# Designing a minibinder for a tryptophan repeat protein

The target is a tryptophan repeat gene family protein from Candidatus Woesearchaeota archaeon.

Target sequence: MKKLTPEQIENIRKDPNKWDWQDLSIIYKLTESFIKEFQDRVDWWAVSANQELSEDFIREFQDKVYWGWTSYYKQLSEDFIREFQDKVDWYRLVNSQKFSESFFLEFKNKLFHEEYFKNCCYYKNYHNIKHFLKYGMKLDDDLKKCLIR

Starting binder: KKAEIDRIYAQARREHDRMEAAKAKLFGGEPLSDADLEALEGLDHDFMERLMQSFERIREIADQ

Every structure and binding outcome described here is computed rather than measured.

## Round 1: D6→S, I58→L, A62→E

Binder D6, in helix 1, hydrogen-bonds to target Q22 and lies near the acidic D20 and D23. In helix 3, I58 and A62 rest against target I26 and I27, respectively.

The prediction flags a large affinity loss. No reliable complex emerges, though a charge beside the nonpolar I27 is a plausible liability. The starting design remains the current lead.

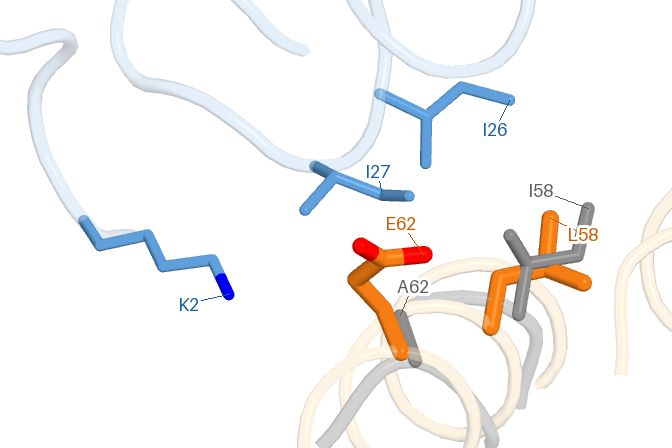
A62→E and I58→L near target K2, I26 and I27, with old side chains gray, new ones orange and target residues blue. Dashes in these pictures mark polar contacts in a single prediction; the text counts only contacts that most of the models share.

## Round 2: I5→R, A39→T, H45→G

Binder I5 grazes target Q22 and D23, while A39 in helix 2 has no lasting contact. Loop residue H45 hydrogen-bonds to target N119, lies against Y122 and Y123, and bonds to Y123 through its backbone.

With these changes, the binder is expected to bind more tightly. R5 forms a salt bridge with target D23, and binder D6 no longer crowds the target's aspartates. G45 keeps the backbone bond, T39 stays uninvolved, and binder L43 gains target Y91. Better charge pairing probably helps, though no change is tested alone. All three enter the current lead.

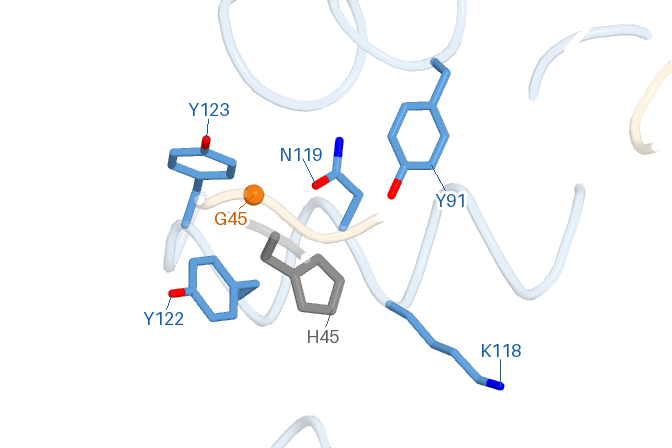
H45→G beside target N119, Y122 and Y123.

## Round 3: R5→D, Y9→V, G45→L

Binder R5 pairs with target D23, and G45 bonds to Y123. Y9, in helix 1, nestles among target Q22, I26, D43 and W45, hydrogen-bonding to D43.

The predicted verdict is strongly destabilizing for binding. The model cannot place this binder confidently. Aspartate may repel target D23, and valine is probably too short to replace the ring. The current lead stands.

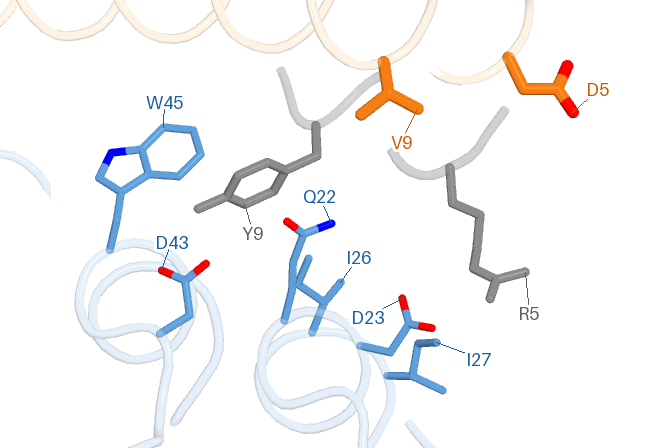
Y9→V and R5→D, laid onto the earlier design's pose, near target Q22, D23, D43 and W45.

## Round 4: R5→S, L43→V, F47→V

Binder R5 bridges to target D23, L43 in helix 2 leans on target Y91, and F47 in helix 3 brushes target R92.

This variant is predicted to stick less well than the current lead. S5 and V47 make no lasting contact, and V43 shifts to target Y122 and Y123. Binder D6 again approaches target D23, which, with the missing bridge, may outweigh a new one from binder E20 to target R92. Nothing is kept.

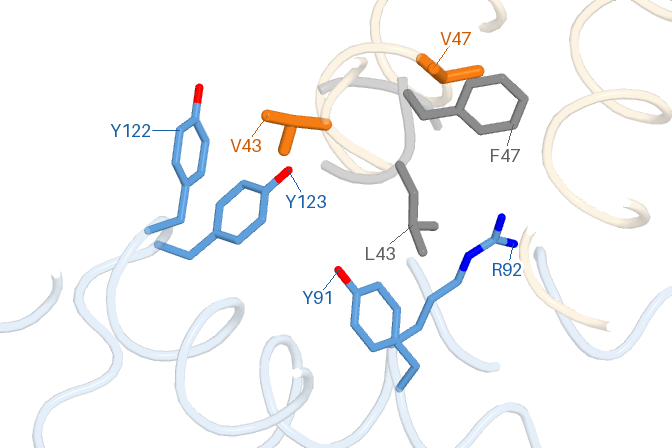
L43→V and F47→V with target Y91, R92, Y122 and Y123.

## Round 5: Y9→F, R13→M, A62→F

Binder Y9 hydrogen-bonds to target D43. One turn along, R13 lies on target W45 and bonds to Y66, while A62 touches target I27.

Computed binding falls far below the current lead's. No dependable pose is found. Neither F9 nor M13 can donate the old hydrogen bonds, and F62 may be too bulky. The variant is dropped.

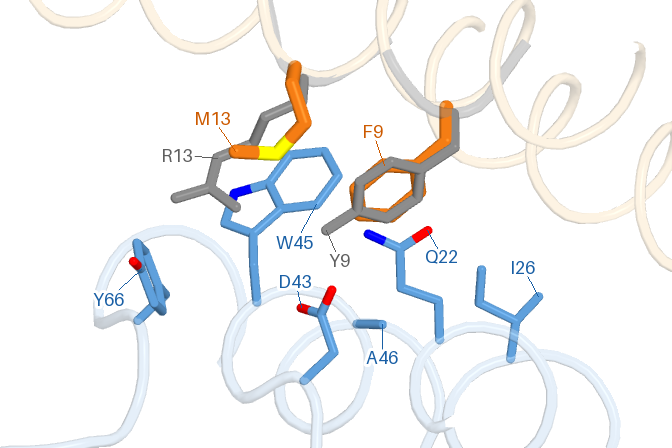
Y9→F and R13→M near target D43, W45 and Y66.

## Round 6: R5→K, F27→M, D44→E

Binder R5 pairs with target D23. F27, late in helix 1, sits against target Y91, H113, E115 and Y116, and loop residue D44 skims target Y91 and R92.

A large drop in affinity is predicted. K5 preserves the salt bridge and E44 adds one to target R92, but M27 only grazes target Y116. A flexible chain probably covers this patch less well than a flat ring. The current lead is retained.

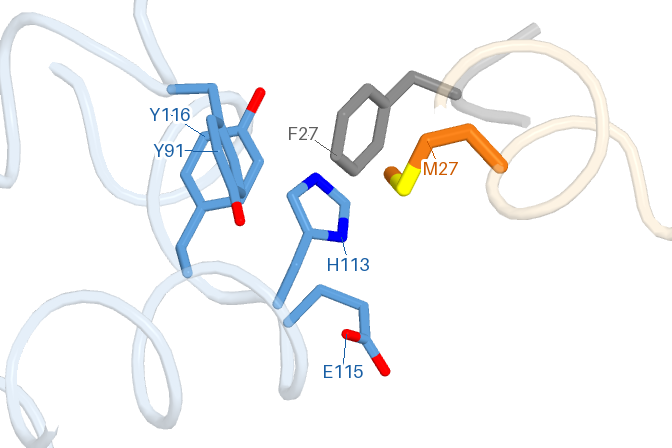
F27→M with target Y91, H113, E115 and Y116.

## Round 7: Y9→E, F27→V, I58→V

Binder Y9 fills the site by target D43 and W45, F27 covers the patch around target Y91, and I58 meets target I26.

The binder is expected to bind much less tightly. V58 still reaches I26, but V27 loses its patch. E9 keeps target Q22 and I26 while bringing negative charge near D20 and D23. Repulsion and lost aromatic packing are likely causes, and the changes are discarded.

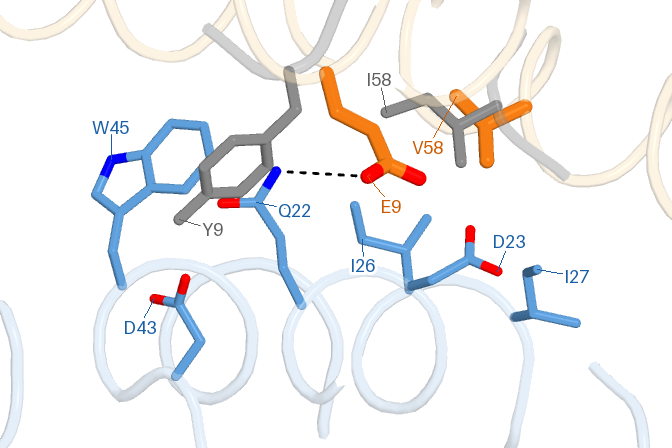
Y9→E and I58→V near target Q22, D23, I26 and D43.

## Round 8: K23→I, E49→Y, R59→F

Binder K23 forms a salt bridge with target D89, close to R92, and E49 brushes target Y72. R59, in helix 3, lies along target M1, I26 and I27, hydrogen-bonding to N50 and the I26 backbone.

In the model, this set greatly weakens binding. I23 disengages, Y49 remains marginal, and F59 touches target M1 and I27 without hydrogen bonds. Binder F27 also loses most of its patch. The missing polar links may contribute, and the current lead stays.

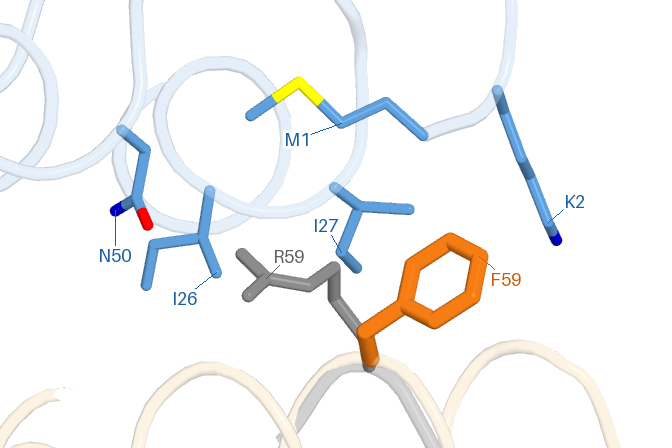
R59→F with target M1, I26, I27 and N50.

## Round 9: K23→M, T39→A, G45→D

Binder K23 pairs with target D89, T39 has no regular partner, and G45 bonds to target Y123.

The variant's predicted grip is weaker than the current lead's. M23 settles against target Y91 and R92, A39 stays uninvolved, and D45 adds target Y122 while keeping the backbone bond. The extra packing may not repay the lost salt bridge. None is adopted.

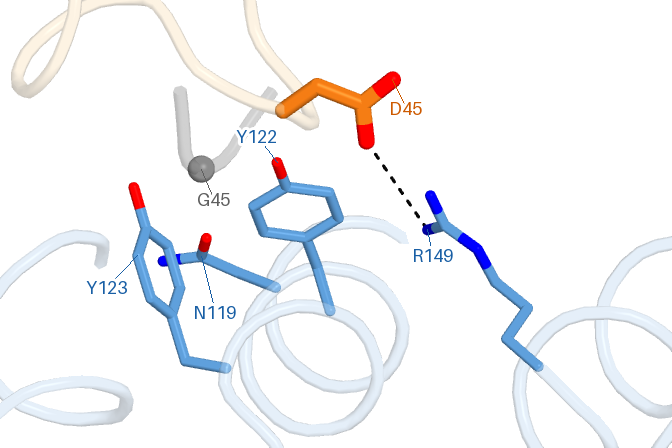
G45→D near target N119, Y122 and Y123.

## Round 10: R5→A, E20→K, L43→F

Binder R5 bridges to target D23, E20 in helix 1 sits near the like-charged target D89, and L43 touches target Y91.

The computed outcome is strongly negative for binding. A5 and K20 find no stable partner, and F43 moves to target Y122. Binder D6 nears target D23 again, so the charge balance there probably suffers. The current lead carries on.

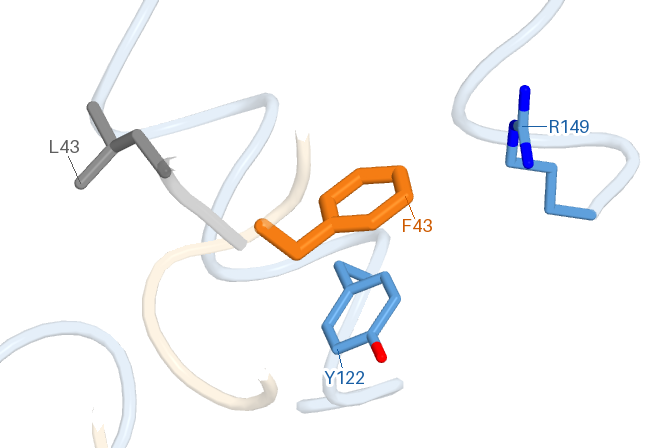
L43→F near target Y122 and R149, with the old binder laid onto the new pose.

## Round 11: K2→R, L51→M, R59→Q

Binder K2 forms salt bridges with target D20 and D23. L51 in helix 3 rests on target W69, and R59 spans target M1, I26, I27 and N50.

The prediction points to a large affinity loss. M51 keeps W69, but R2 only skims D20, and Q59 holds just I26, including its backbone bond. Weaker anchoring at both ends of the binder is a likely reason. These changes are set aside.

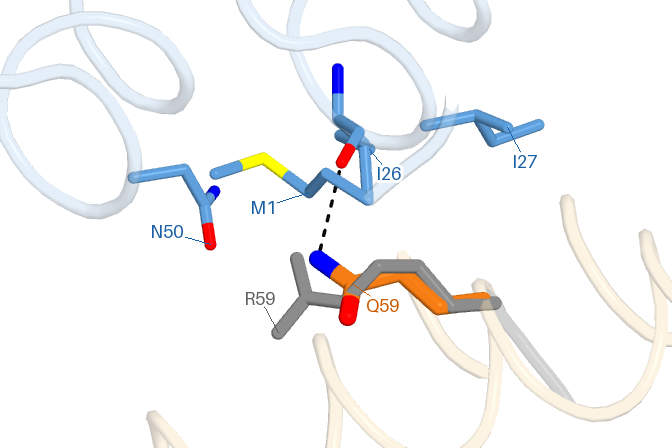
R59→Q beside target M1, I26, I27 and N50.

## Round 12: R5→K, L51→Q, R59→L

Binder R5 pairs with target D23, L51 touches target W69, and R59 bonds to target N50 and the I26 backbone.

Looser binding is expected. K5 and Q51 keep their partners, while L59 meets target I26 and I27 but cannot hydrogen-bond. Salt bridges from binder K2 to target D23 and from binder D63 to target K2 also vanish, which may add to the cost. The current lead holds.

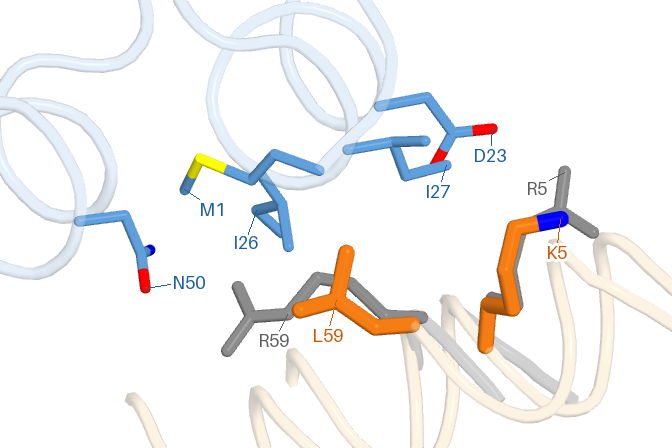
R59→L and R5→K with target D23, I26, I27 and N50.

## Round 13: D6→E, Y9→V, M48→G

Binder D6 bonds to target Q22 and Y9 to target D43. M48, in helix 3, lies among target W69, Y72 and R92.

The set is predicted to destabilize the complex severely. E6 approaches the acidic target D20, V9 retains only Q22, and G48 offers just a backbone bond to Y73. Removing two large side chains probably leaves the target's aromatic surface poorly covered. Nothing carries forward.

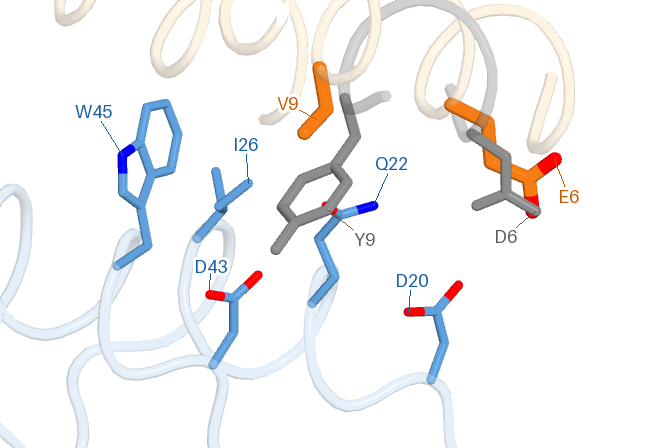
Y9→V and D6→E near target D20, Q22, D43 and W45.

## Round 14: H16→Y, A21→S, E41→K

Binder H16, midway along helix 1, touches and hydrogen-bonds to target W45. Neither A21 nor E41 contacts the target consistently.

This binder is predicted to stick better than the current lead. Y16 reaches across target W45, Y66 and W69, and binder R13 now also presses against Y66. S21 and K41 stay uninvolved. The larger ring plausibly suits this aromatic cluster, although its effect is not isolated. All three changes join the current lead.

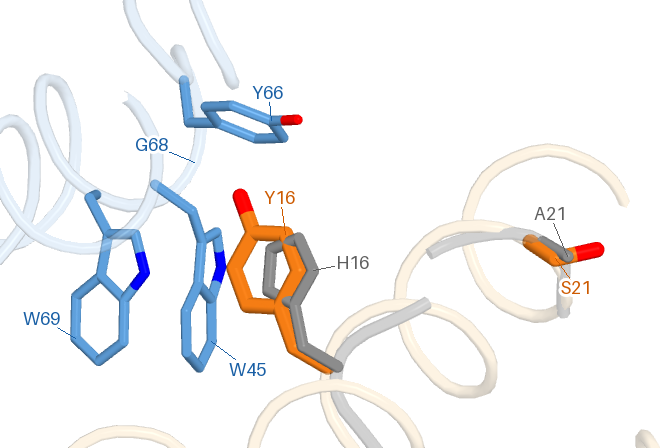
H16→Y and A21→S with target W45, Y66 and W69.

## Round 15: R5→Y, D46→L, F55→L

Binder R5 pairs with target D23, and D46 contacts target Y122. F55, in helix 3, is surrounded by target I26, W45, A46, A49, N50 and W69.

Computed binding is far weaker. Y5 trades the salt bridge for a hydrogen bond, L46 only brushes target Y123, and L55 keeps W45 alone. Leucine probably underfills the pocket. The current lead is unchanged.

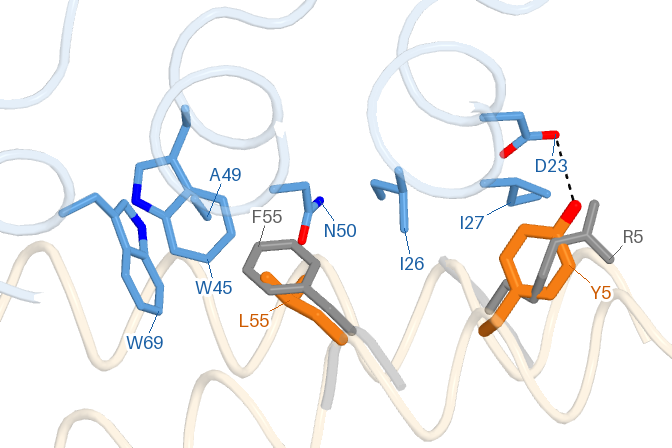
F55→L and R5→Y near target D23, I26, W45 and W69.

## Round 16: K2→N, Y9→H, F27→H

Binder K2 bridges to target D20 and D23, Y9 bonds to target D43, and F27 covers the patch around target Y91.

A steep fall in affinity is forecast. H9 keeps much of its site, bonding to target Q22 and D43, but N2 only grazes the aspartates and H27 disengages. The missing charge and lost nonpolar cover are the likelier causes. The variant is not kept.

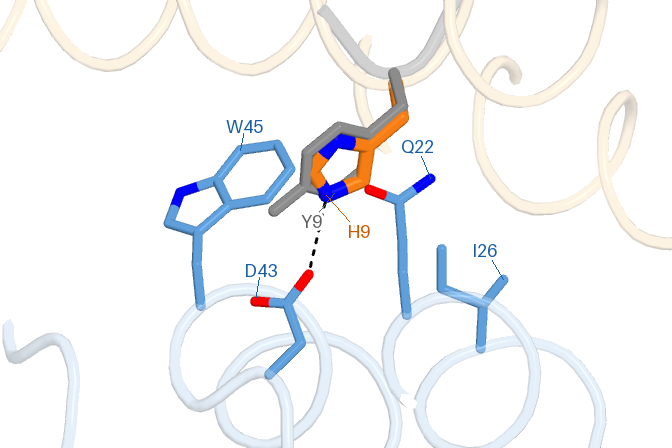
Y9→H among target Q22, I26, D43 and W45.

## Round 17: Y9→R, D44→E, R59→Y

Binder Y9 bonds to target D43, D44 lies near the like-charged target E115, and R59 bonds to target N50 and I26.

The binder is expected to hold less tightly. R9 keeps most of the packing and forms a salt bridge with D43, while E44 skims target Y91 and K118. Y59 touches target M1 and I27 without the hydrogen bonds, and binder K2 loses target D23. These losses may outweigh the new bridge. The current lead remains.

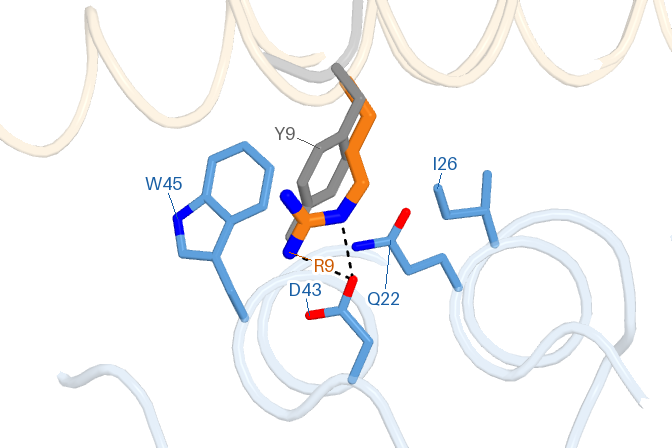
Y9→R with target Q22, I26, D43 and W45.

## Round 18: E20→D, F27→L, R59→N

Binder E20 sits near target D89, F27 lies on the patch around target Y91, and R59 stretches across target M1, I26 and I27.

The modelled effect on binding is strongly destabilizing. D20 and L27 in the binder make no lasting contact, and N59 hardly reaches target I26 and I27. The replacements at 27 and 59 seem too small for their sites, and all three changes are dropped.

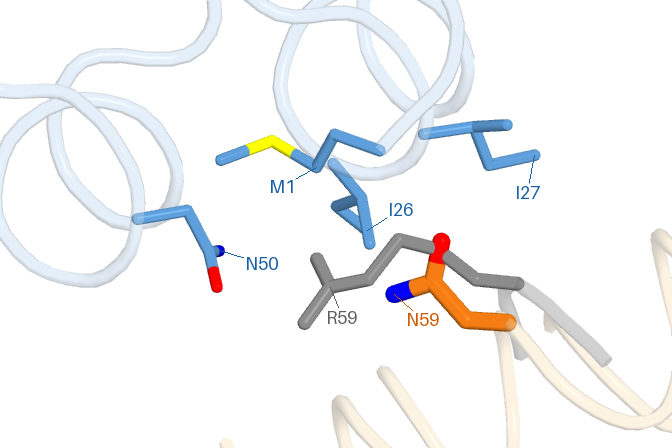
R59→N near target M1, I26, I27 and N50.

## Round 19: Y9→F, A12→P, L26→R

Binder Y9 bonds to target D43. Also in helix 1, A12 grazes target W45 and L26 grazes target E115.

Predicted binding is much poorer than the current lead's. R26 gains a salt bridge with E115 and P12 stays marginal, while F9 keeps most of its packing but loses D43. That loss may matter, and proline, lacking a backbone NH, may distort the helix. The current lead is kept.

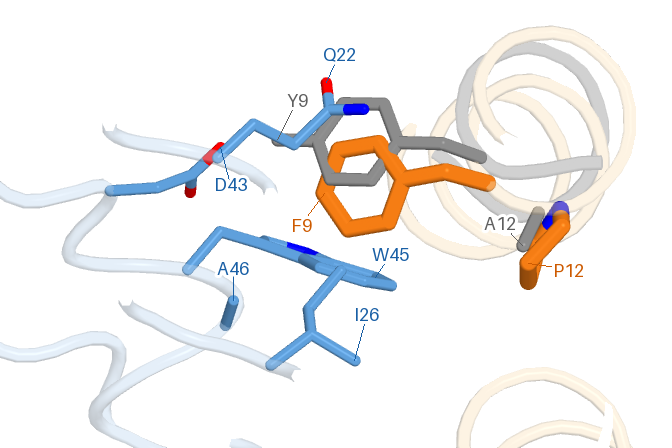
Y9→F and A12→P beside target Q22, D43, W45 and A46.

## The final design

The best design comes from round 14 and carries I5→R, H16→Y, A21→S, A39→T, E41→K and H45→G. It is predicted to bind far better than the start, with a confidently modelled interface.

Final binder: KKAERDRIYAQARREYDRMESAKAKLFGGEPLSDADLETLKGLDGDFMERLMQSFERIREIADQ

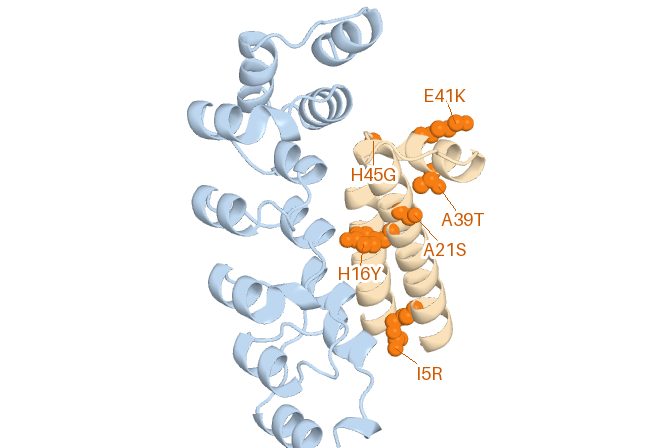
The final complex, with the target pale blue, the binder pale orange and side chains that differ from the start as orange spheres.

## What this target wants

The predictions favor large side chains over the target's aromatic surface. Binder F55 fills the pocket around target I26, W45 and W69, Y16 spans target W45, Y66 and W69, and F27 covers the patch at target Y91 and Y116. Nonpolar M48, L51 and M52 in the binder also cover target W69.

They also favor side chains that both pack and donate hydrogen bonds: binder Y9 toward target D43, R13 toward target Y66, and R59 toward target N50 and the I26 backbone. Positive charge suits binder positions 2 and 5, facing target D20 and D23, and position 23, facing target D89. At binder position 45, glycine suffices for the backbone bond to target Y123.

The predictions argue against extra negative charge near target D20 and D23, shrinking the binder's aromatic anchors, replacing R59, and proline within helix 1. Because changes always come in groups, these preferences for individual positions remain inferences.